Scientist: What is the target?

Colleague: A DUF2384 domain-containing protein from a Chloroflexota bacterium, possibly just one domain of it. The site is a largely hydrophobic surface of helices and loops, edged by acidic residues.

Scientist: Here is the target sequence: MSPATAVQSQAVRRLTQVMHDTSIDATGMARILDRDPKTVQRWLRHETEPRWEVREVVLSLNVVLERLAGVIDPASAEDWLFTPVPSLGHERPVELIRDGRARDVLNLIDALSEGVFV

And here is the starting nanobody: EVQLQESGGGLVQAGGSLRLSCAASGSIKFIYNMGWYRQAPGKQREVVAVIARNGRAKYVDSVKGRFTISRDNAKNTVYLQMNSLKPEDTAVYYCNVAVMGPSIYSEWGKGTLVTVSS

The predicted pose of the binder on its target:
Amino acid sequence: MSPATAVQSQAVRRLTQVMHDTSIDATGMARILDRDPKTVQRWLRHETEPRWEVREVVLSLNVVLERLAGVIDPASAEDWLFTPVPSLGHERPVELIRDGRARDVLNLIDALSEGVFV
Amino acid sequence: EVQLQESGGGLVQAGGSLRLSCAASGSIKFIYNMGWYRQAPGKQREVVAVIARNGRAKYVDSVKGRFTISRDNAKNTVYLQMNSLKPEDTAVYYCNVAVMGPSIYSEWGKGTLVTVSS
């Protein structure tokens, strides 16, 4: 398996596991990624590969969802991604992830996990 | 709105044990931390223990080794096992949940009295 193919397969494989852990289906994932559900289904069936730019968003999303699972109920993760957050300028976490700002979302999650409890 | 139902308080002799429970219901999907605080007469309310969804817990120094916090995520219930109780542990114990919703806030139980006689 070539290095590029290995990374892409790994991103889709991680996405599949994240979807299982959060109960997000292909329609929900397409909503998160702002893509056609059939396109996401083709990735999951390994019929096509996400383009490089989309792959970076998928990798970032995987990291966010994996980290979020230790903080809130994984079944609530999709709803949280679409909930405006004041500390993010009232933007939704999903918008930041799509715009290449997943680091801001991870910083918020980490602060809540490690901050003063109360 | 989150509703909290506490139980398990009472009168116990020094050296004895009690187990406190607190079940959360209502708008529970974004709860990230659960915990116990206490307030003795004439004193400020203080943290006793806090636990994250992944089981990571923190304790005030005065209860380390004697108290154990745990949570059942499926039941949205937090427990405080209190062993080797001392008269200094006498207080009203309050359940607390931290919520990561449109704002970050806490909900409090009504409190349960723990009295430790010498």

How do they meet?

Colleague: Every structure and outcome here is computed, with no affinity measured. Numbering runs sequentially along each chain, without an antibody scheme. The binder's CDR1 lies against target V71, S76, D79, W80 and L112. CDR2 reaches G70 through D73, plus F117, and CDR3 meets W80, T83 and L112. Each round mutates the running best, initially this nanobody.

Scientist: The first round is I31F+M100L. Binder I31 in CDR1 grazes target V71 and I72, while M100 in CDR3 rests on W80 and L112. Tell me what that does to predicted affinity.

Colleague: Lowers it sharply, leaving no reliable pose. Both replacements are hydrophobic, so shape may be the problem, but neither can be blamed alone.

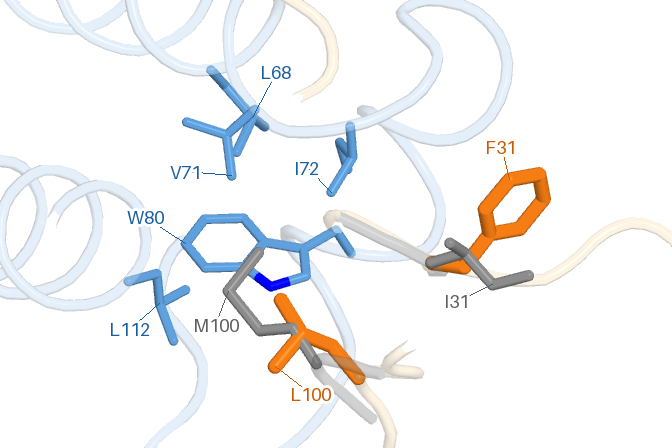
I31F+M100L near target V71, I72, W80 and L112, with old side chains gray, new ones orange and target residues blue. Only one of the repeated predictions is pictured each time, with dashes for its possible hydrogen bonds; the text counts only contacts that most of the models share.

Scientist: Next is F30V+I31N+N33D, all in CDR1. F30 packs against target S76, D79 and W80, I31 brushes V71 and I72, and N33 brushes L112. Is this likely to strengthen binding?

Colleague: No, it probably weakens it greatly, and the binder cannot be placed with confidence. Losing a ring while adding polarity may suit this oily surface poorly.

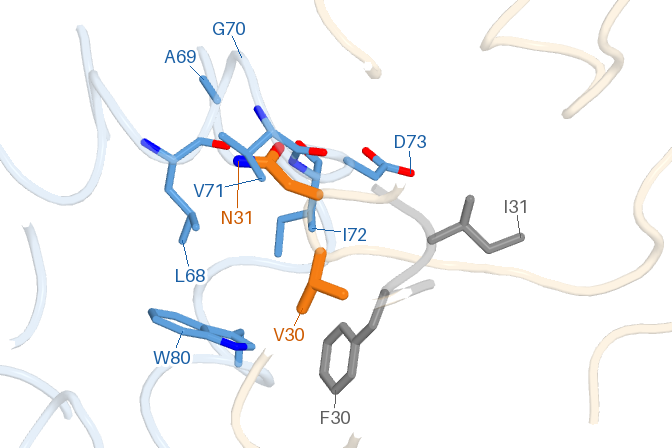
F30V+I31N laid onto the earlier pose, near target V71, I72 and W80.

Scientist: In CDR1, K29 forms a salt bridge with target D79 and lies against S76, hydrogen-bonding to it through the backbone. Does K29A help or hurt?

Colleague: It hurts badly in the prediction, with no dependable pose. Alanine cannot pair with D79, which suggests the starting arrangement relies on that charge.

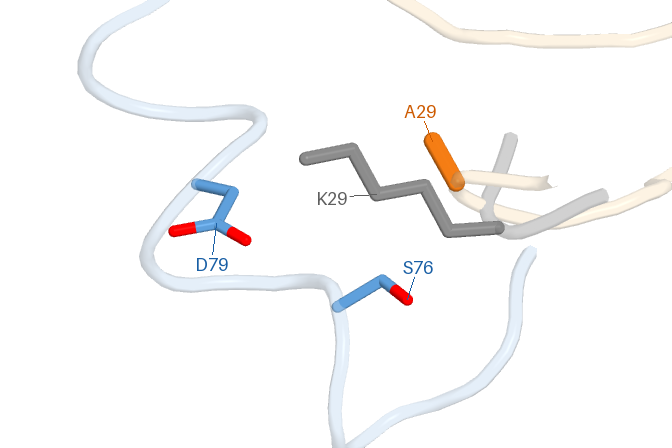
K29A laid onto the earlier pose, beside target S76 and D79.

Scientist: R53 in CDR2 packs on target V71, I72 and D73, with a hydrogen bond to the I72 backbone and a salt bridge to D73. Might R53G be expected to bind more poorly?

Colleague: No; it should bind better, and it becomes the running best. The pose shifts, and G53 makes a backbone-to-backbone hydrogen bond with V71. Binder Y32 gains packing on I72 and a hydrogen bond to W80, while N54 bonds to the A69 backbone. K29 loses its contacts with S76 and D79, so its salt bridge seems dispensable in this pose. Removing the long side chain may let CDR2 settle closer.

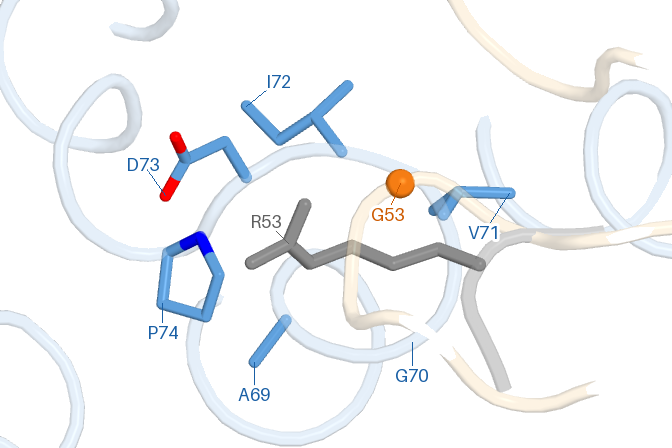
R53G beside target A69 through P74.

Scientist: Besides that bond to target A69, binder N54 packs against A69, G70 and P74. Does N54K undermine what the running best does well?

Colleague: Yes, the prediction says it does. Lysine keeps only the packing on A69. Asparagine's short amide probably suits that exposed backbone better.

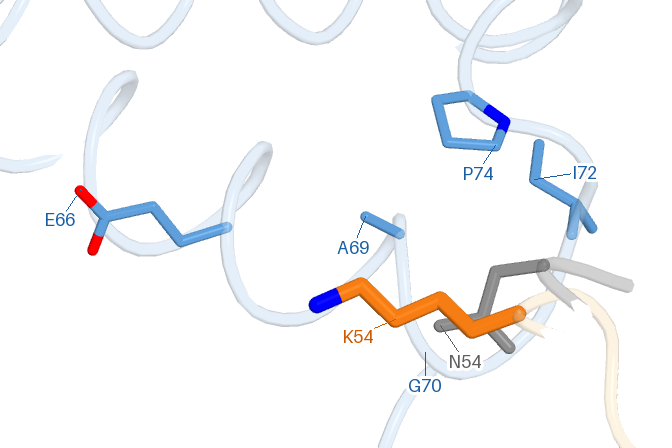
N54K near target A69, G70 and P74.

Scientist: Now G53K+N54V+I104L. G53 and N54 hold the target backbone at V71 and A69, and I104 in CDR3 skims V85, S87, L108, L112 and V118. Is the variant predicted to bind better, worse or the same?

Colleague: Worse. In a shifted pose, L104 packs on target W80, T83 and V85 and bonds to the P84 backbone. But K53 and V54 make no lasting contact, and binder F30 leaves D79, W80 and T83. The gains apparently fail to cover those losses.

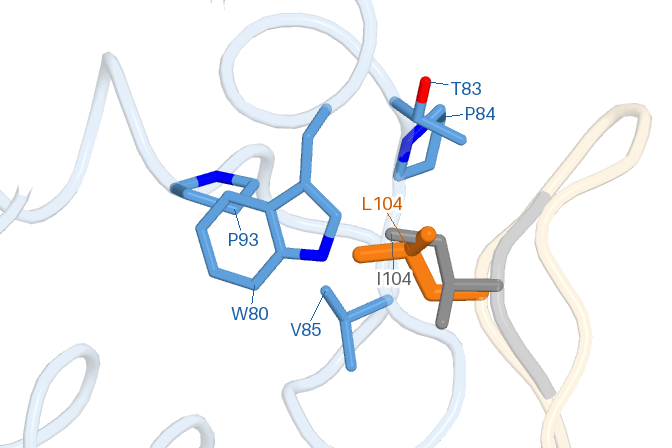
I104L near target W80, T83, P84 and V85, with the old binder laid onto the new pose.

Scientist: Consider F30P+G53D. F30 covers target S76, D79, W80 and T83, and G53 bonds to V71. What happens to predicted affinity?

Colleague: It falls steeply, and no convincing pose emerges. Proline removes the ring and constrains the loop, while aspartate brings negative charge near target D73. Either could be responsible.

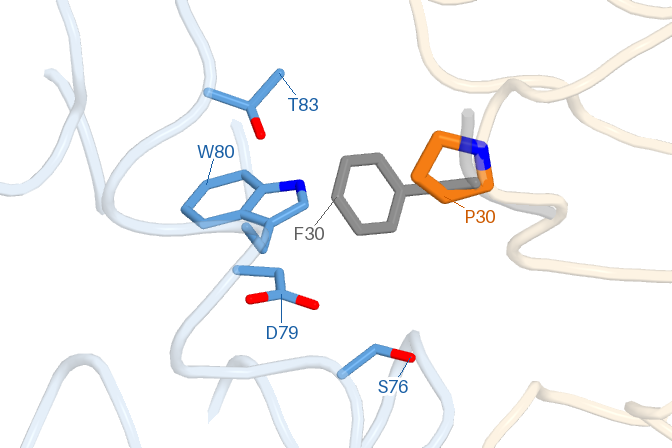
F30P laid onto the earlier pose, near target S76, D79, W80 and T83.

Scientist: S106 in CDR3 sits against target F117. Is S106E likely to strengthen binding?

Colleague: No, it probably weakens it. Glutamate finds no stable contact. A longer, charged side chain is plausibly a poor neighbor for that ring.

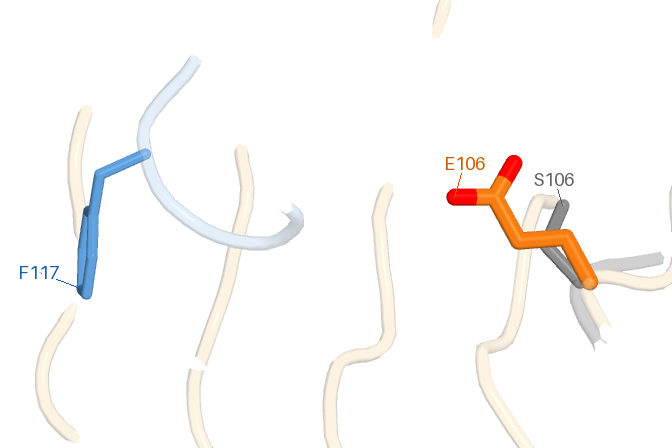
S106E near target F117.

Scientist: Binder Y32 packs on target I72 and L112 and bonds to W80. N33 lightly touches V71, L112 and S113, and S106 meets F117. Does Y32V+N33T+S106V help or hurt?

Colleague: It is predicted to hurt greatly, with no trustworthy pose. Valine may be too short to fill the ring's place, though the other mutations could contribute.

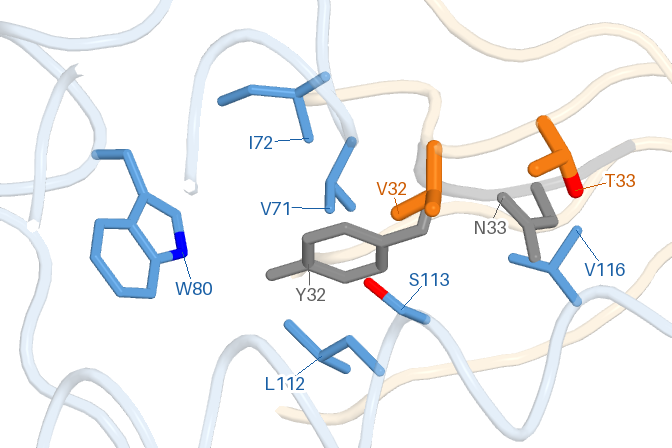
Y32V+N33T near target V71, I72, W80, L112 and V116.

Scientist: Then Y32F+N54T+I104P. Y32 sits among target I72, W80 and L112, N54 holds A69, and I104 skims residues including L108 and L112. Might we expect poorer binding?

Colleague: Yes, far poorer, and the pose is uncertain. The variant drops a hydroxyl, replaces the amide that bonds to A69 and puts proline into CDR3. This round cannot separate their effects.

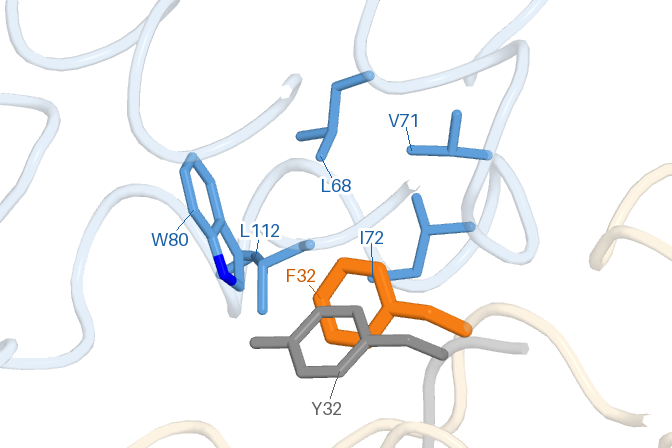
Y32F near target V71, I72, W80 and L112.

Scientist: I31 only grazes target V71 and I72, and G53 has its backbone bond to V71. Does I31W+G53Y undermine the running best?

Colleague: Yes, severely, by the prediction. W31 packs on target V71, I72, L112 and S113, and Y53 on V71, I72 and D73. Yet the backbone bond to V71 goes, and binder N54 loses A69. The added bulk may hold CDR2 away from the target backbone.

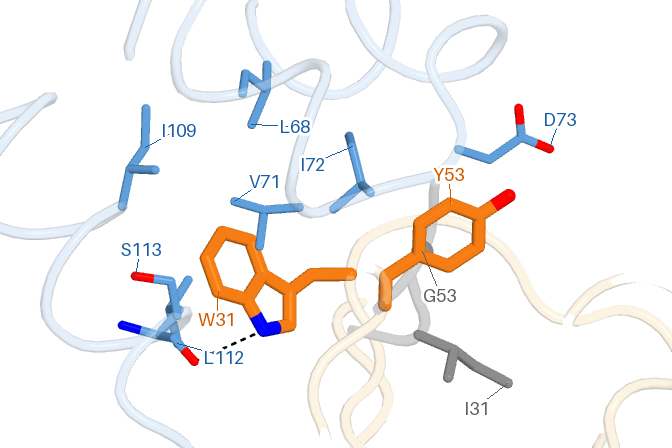
I31W+G53Y near target V71, I72, D73, L112 and S113.

Scientist: Next is Y32N+S103E. Y32 contacts target I72, W80 and L112, while S103 in CDR3 brushes P86. Is predicted binding better, worse or the same?

Colleague: Much worse, without a credible pose. A small polar residue at 32 would leave hydrophobic surface uncovered, although the glutamate may also matter.

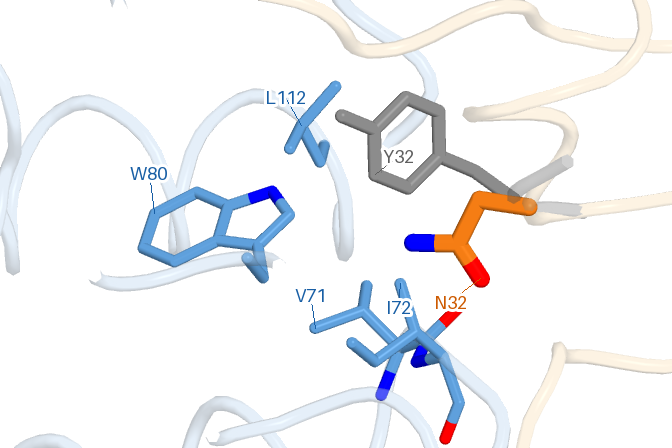
Y32N laid onto the earlier pose, near target V71, I72, W80 and L112.

Scientist: N54 contacts target A69, G70 and P74, and P102 in CDR3 just reaches P86. Tell me what N54R+P102V does to predicted affinity.

Colleague: Lowers it. R54 gains a salt bridge to target D21, packs on A69 and P74 and bonds backbone-to-backbone with A69, but loses G70. V102 still only brushes P86. The contacts don't clearly explain the drop, though it echoes the lysine result at 54.

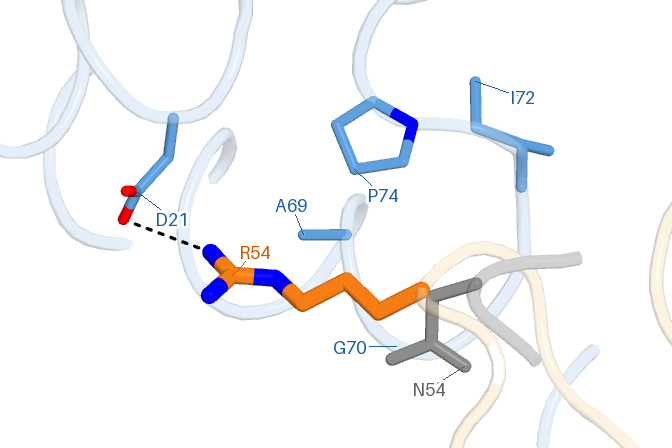
N54R near target D21, A69, G70 and P74.

Scientist: In the running best, M100 rests on target V85, and P102 grazes P86. Is M100Q+P102V likely to strengthen binding?

Colleague: Yes, likely, and both mutations join R53G in the running best. Q100 lightly touches target W80, T83, P84 and V85, and V102 still grazes P86. Such faint contacts don't account for the gain, and neither mutation earns the credit alone.

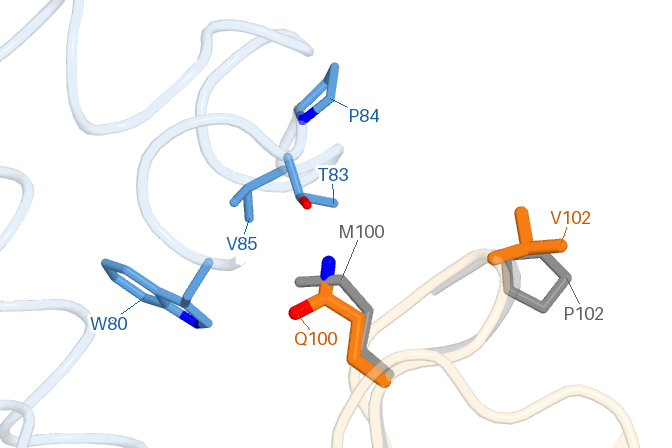
M100Q+P102V near target W80, T83, P84 and V85.

Scientist: Y32 now packs on target V71, I72, W80 and L112 and bonds to W80. In CDR3, A98 meets F117 and S103 brushes P86. Does Y32F+A98L+S103D help or hurt?

Colleague: It helps, as predicted binding goes, and all three are carried forward. F32 keeps the packing, L98 lies on target L112, and D103 still just brushes P86. Binder Q100 takes over hydrogen bonding to W80. Leucine may extend the hydrophobic seal, but no mutation is isolated here.

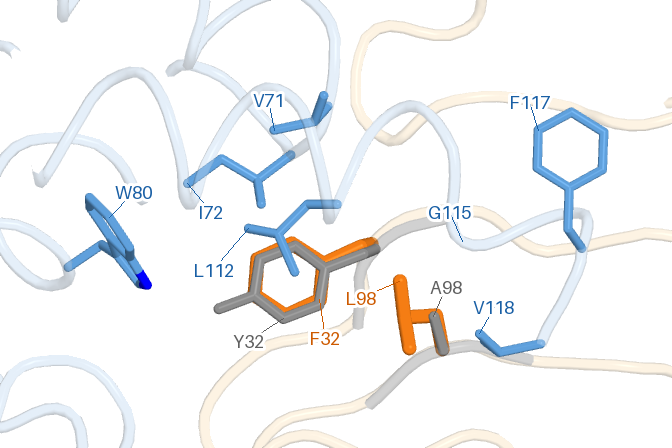
Y32F+A98L near target V71, I72, W80, L112 and F117.

Scientist: F32Y restores the hydroxyl to that ring among target V71, I72, W80 and L112. Might it be expected to bind more poorly?

Colleague: No; binding should be similar, so the running best keeps F32. Y32 loses its packing on V71 and regains the bond to W80, while Q100 gives up its own. W80 seems content with either partner, which suggests the previous gain came from the CDR3 mutations.

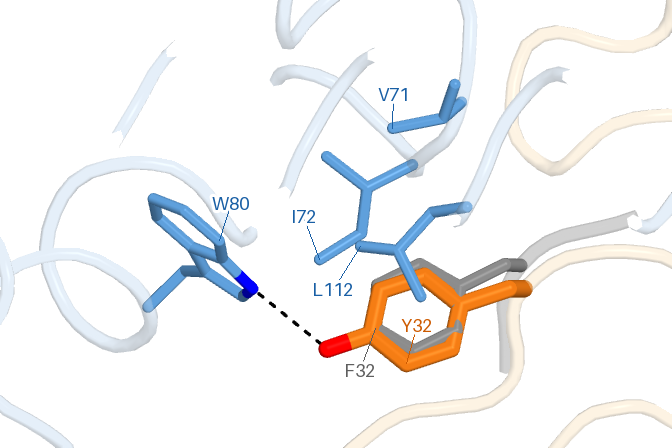
F32Y near target V71, I72, W80 and L112.

Scientist: F30 still covers target S76, D79, W80 and T83, and V50 in CDR2 rests on V116. Does F30G+V50I undermine the running best?

Colleague: Yes, heavily in the prediction, and no reliable pose remains. Deleting the ring looks more disruptive than adding a carbon at 50, but that is an inference.

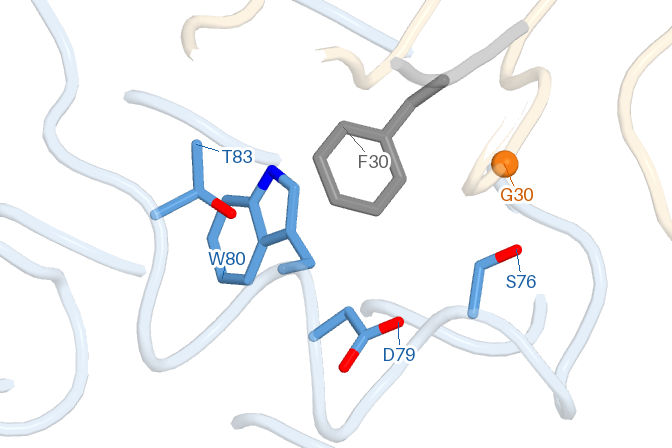
F30G near target S76, D79, W80 and T83.

Scientist: Now F30N+N33T+L98N. F30 has those same partners, N33 packs on target V116, and L98 on L112. Is predicted binding better, worse or the same?

Colleague: Far worse. The pose moves, and N30 merely grazes target S76. T33 bonds to the L112 backbone, N98 stays against L112, and binder K58 gains a salt bridge to E114. But F32 loses its packing on V71, V50 on V116 and N54 on A69. New polar contacts seem a poor substitute for that fit.

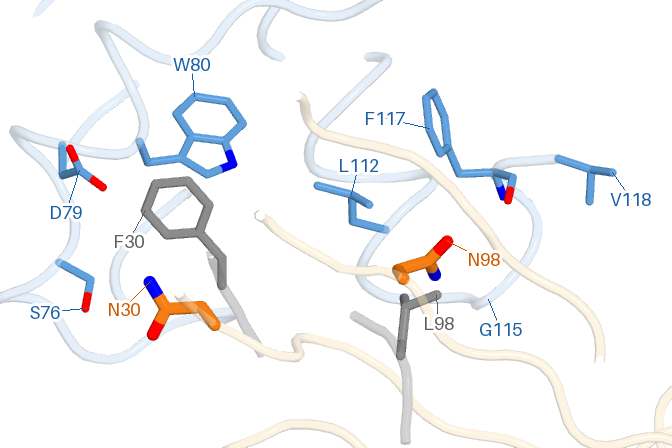
F30N+L98N near target S76, D79, W80, L112 and F117.

Scientist: Take F30L+G53D+V102F. F30 lies on its patch around target W80, G53 now skims V71 through P74, and V102 brushes P86. What does this do to predicted affinity?

Colleague: Lowers it greatly, with no confident placement. Leucine may not replace a flat ring, aspartate may repel target D73, and phenylalanine adds bulk at 102. Their shares are unknown.

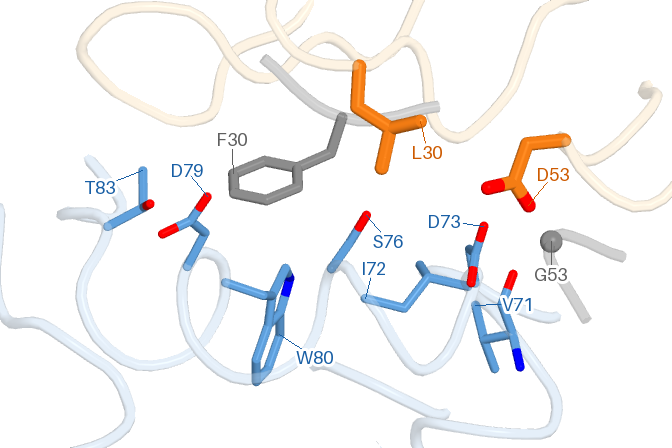
F30L+G53D near target V71, I72, D73, S76, D79, W80 and T83.

Scientist: Which design is best overall?

Colleague: The one carrying Y32F+R53G+A98L+M100Q+P102V+S103D. It is predicted to bind far better than the start, with a confidently modelled interface.

Its sequence is: EVQLQESGGGLVQAGGSLRLSCAASGSIKFIFNMGWYRQAPGKQREVVAVIAGNGRAKYVDSVKGRFTISRDNAKNTVYLQMNSLKPEDTAVYYCNVLVQGVDIYSEWGKGTLVTVSS

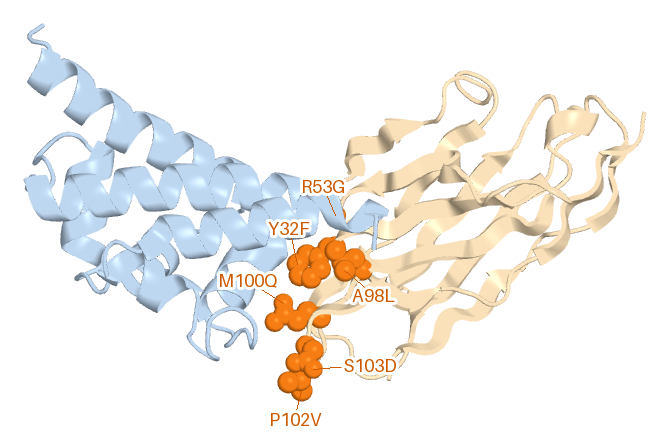
The final complex, with the target pale blue, the binder pale orange and side chains that differ from the start as orange spheres.

Scientist: So what does this target want from a binder?

Colleague: The predictions favor two aromatic anchors in CDR1: F30 over target S76, D79, W80 and T83, and phenylalanine or tyrosine at 32 among V71, I72, W80 and L112. In CDR2 they favor glycine at 53 and asparagine at 54, close to the target backbone from A69 to P74. In CDR3, hydrophobic L98 and I104 cover L112, with I104 also reaching L108, and Q100 offers W80 a hydrogen bond. Binder N33 and V50 rest on V116, and framework N73 bonds to target D73.

They disfavor lysine at 54 and glutamate at 106. Replacing F30, losing the ring at 32, and adding bulk or charge to G53 also fare poorly, though always alongside other mutations. A close fit appears to matter more here than extra salt bridges.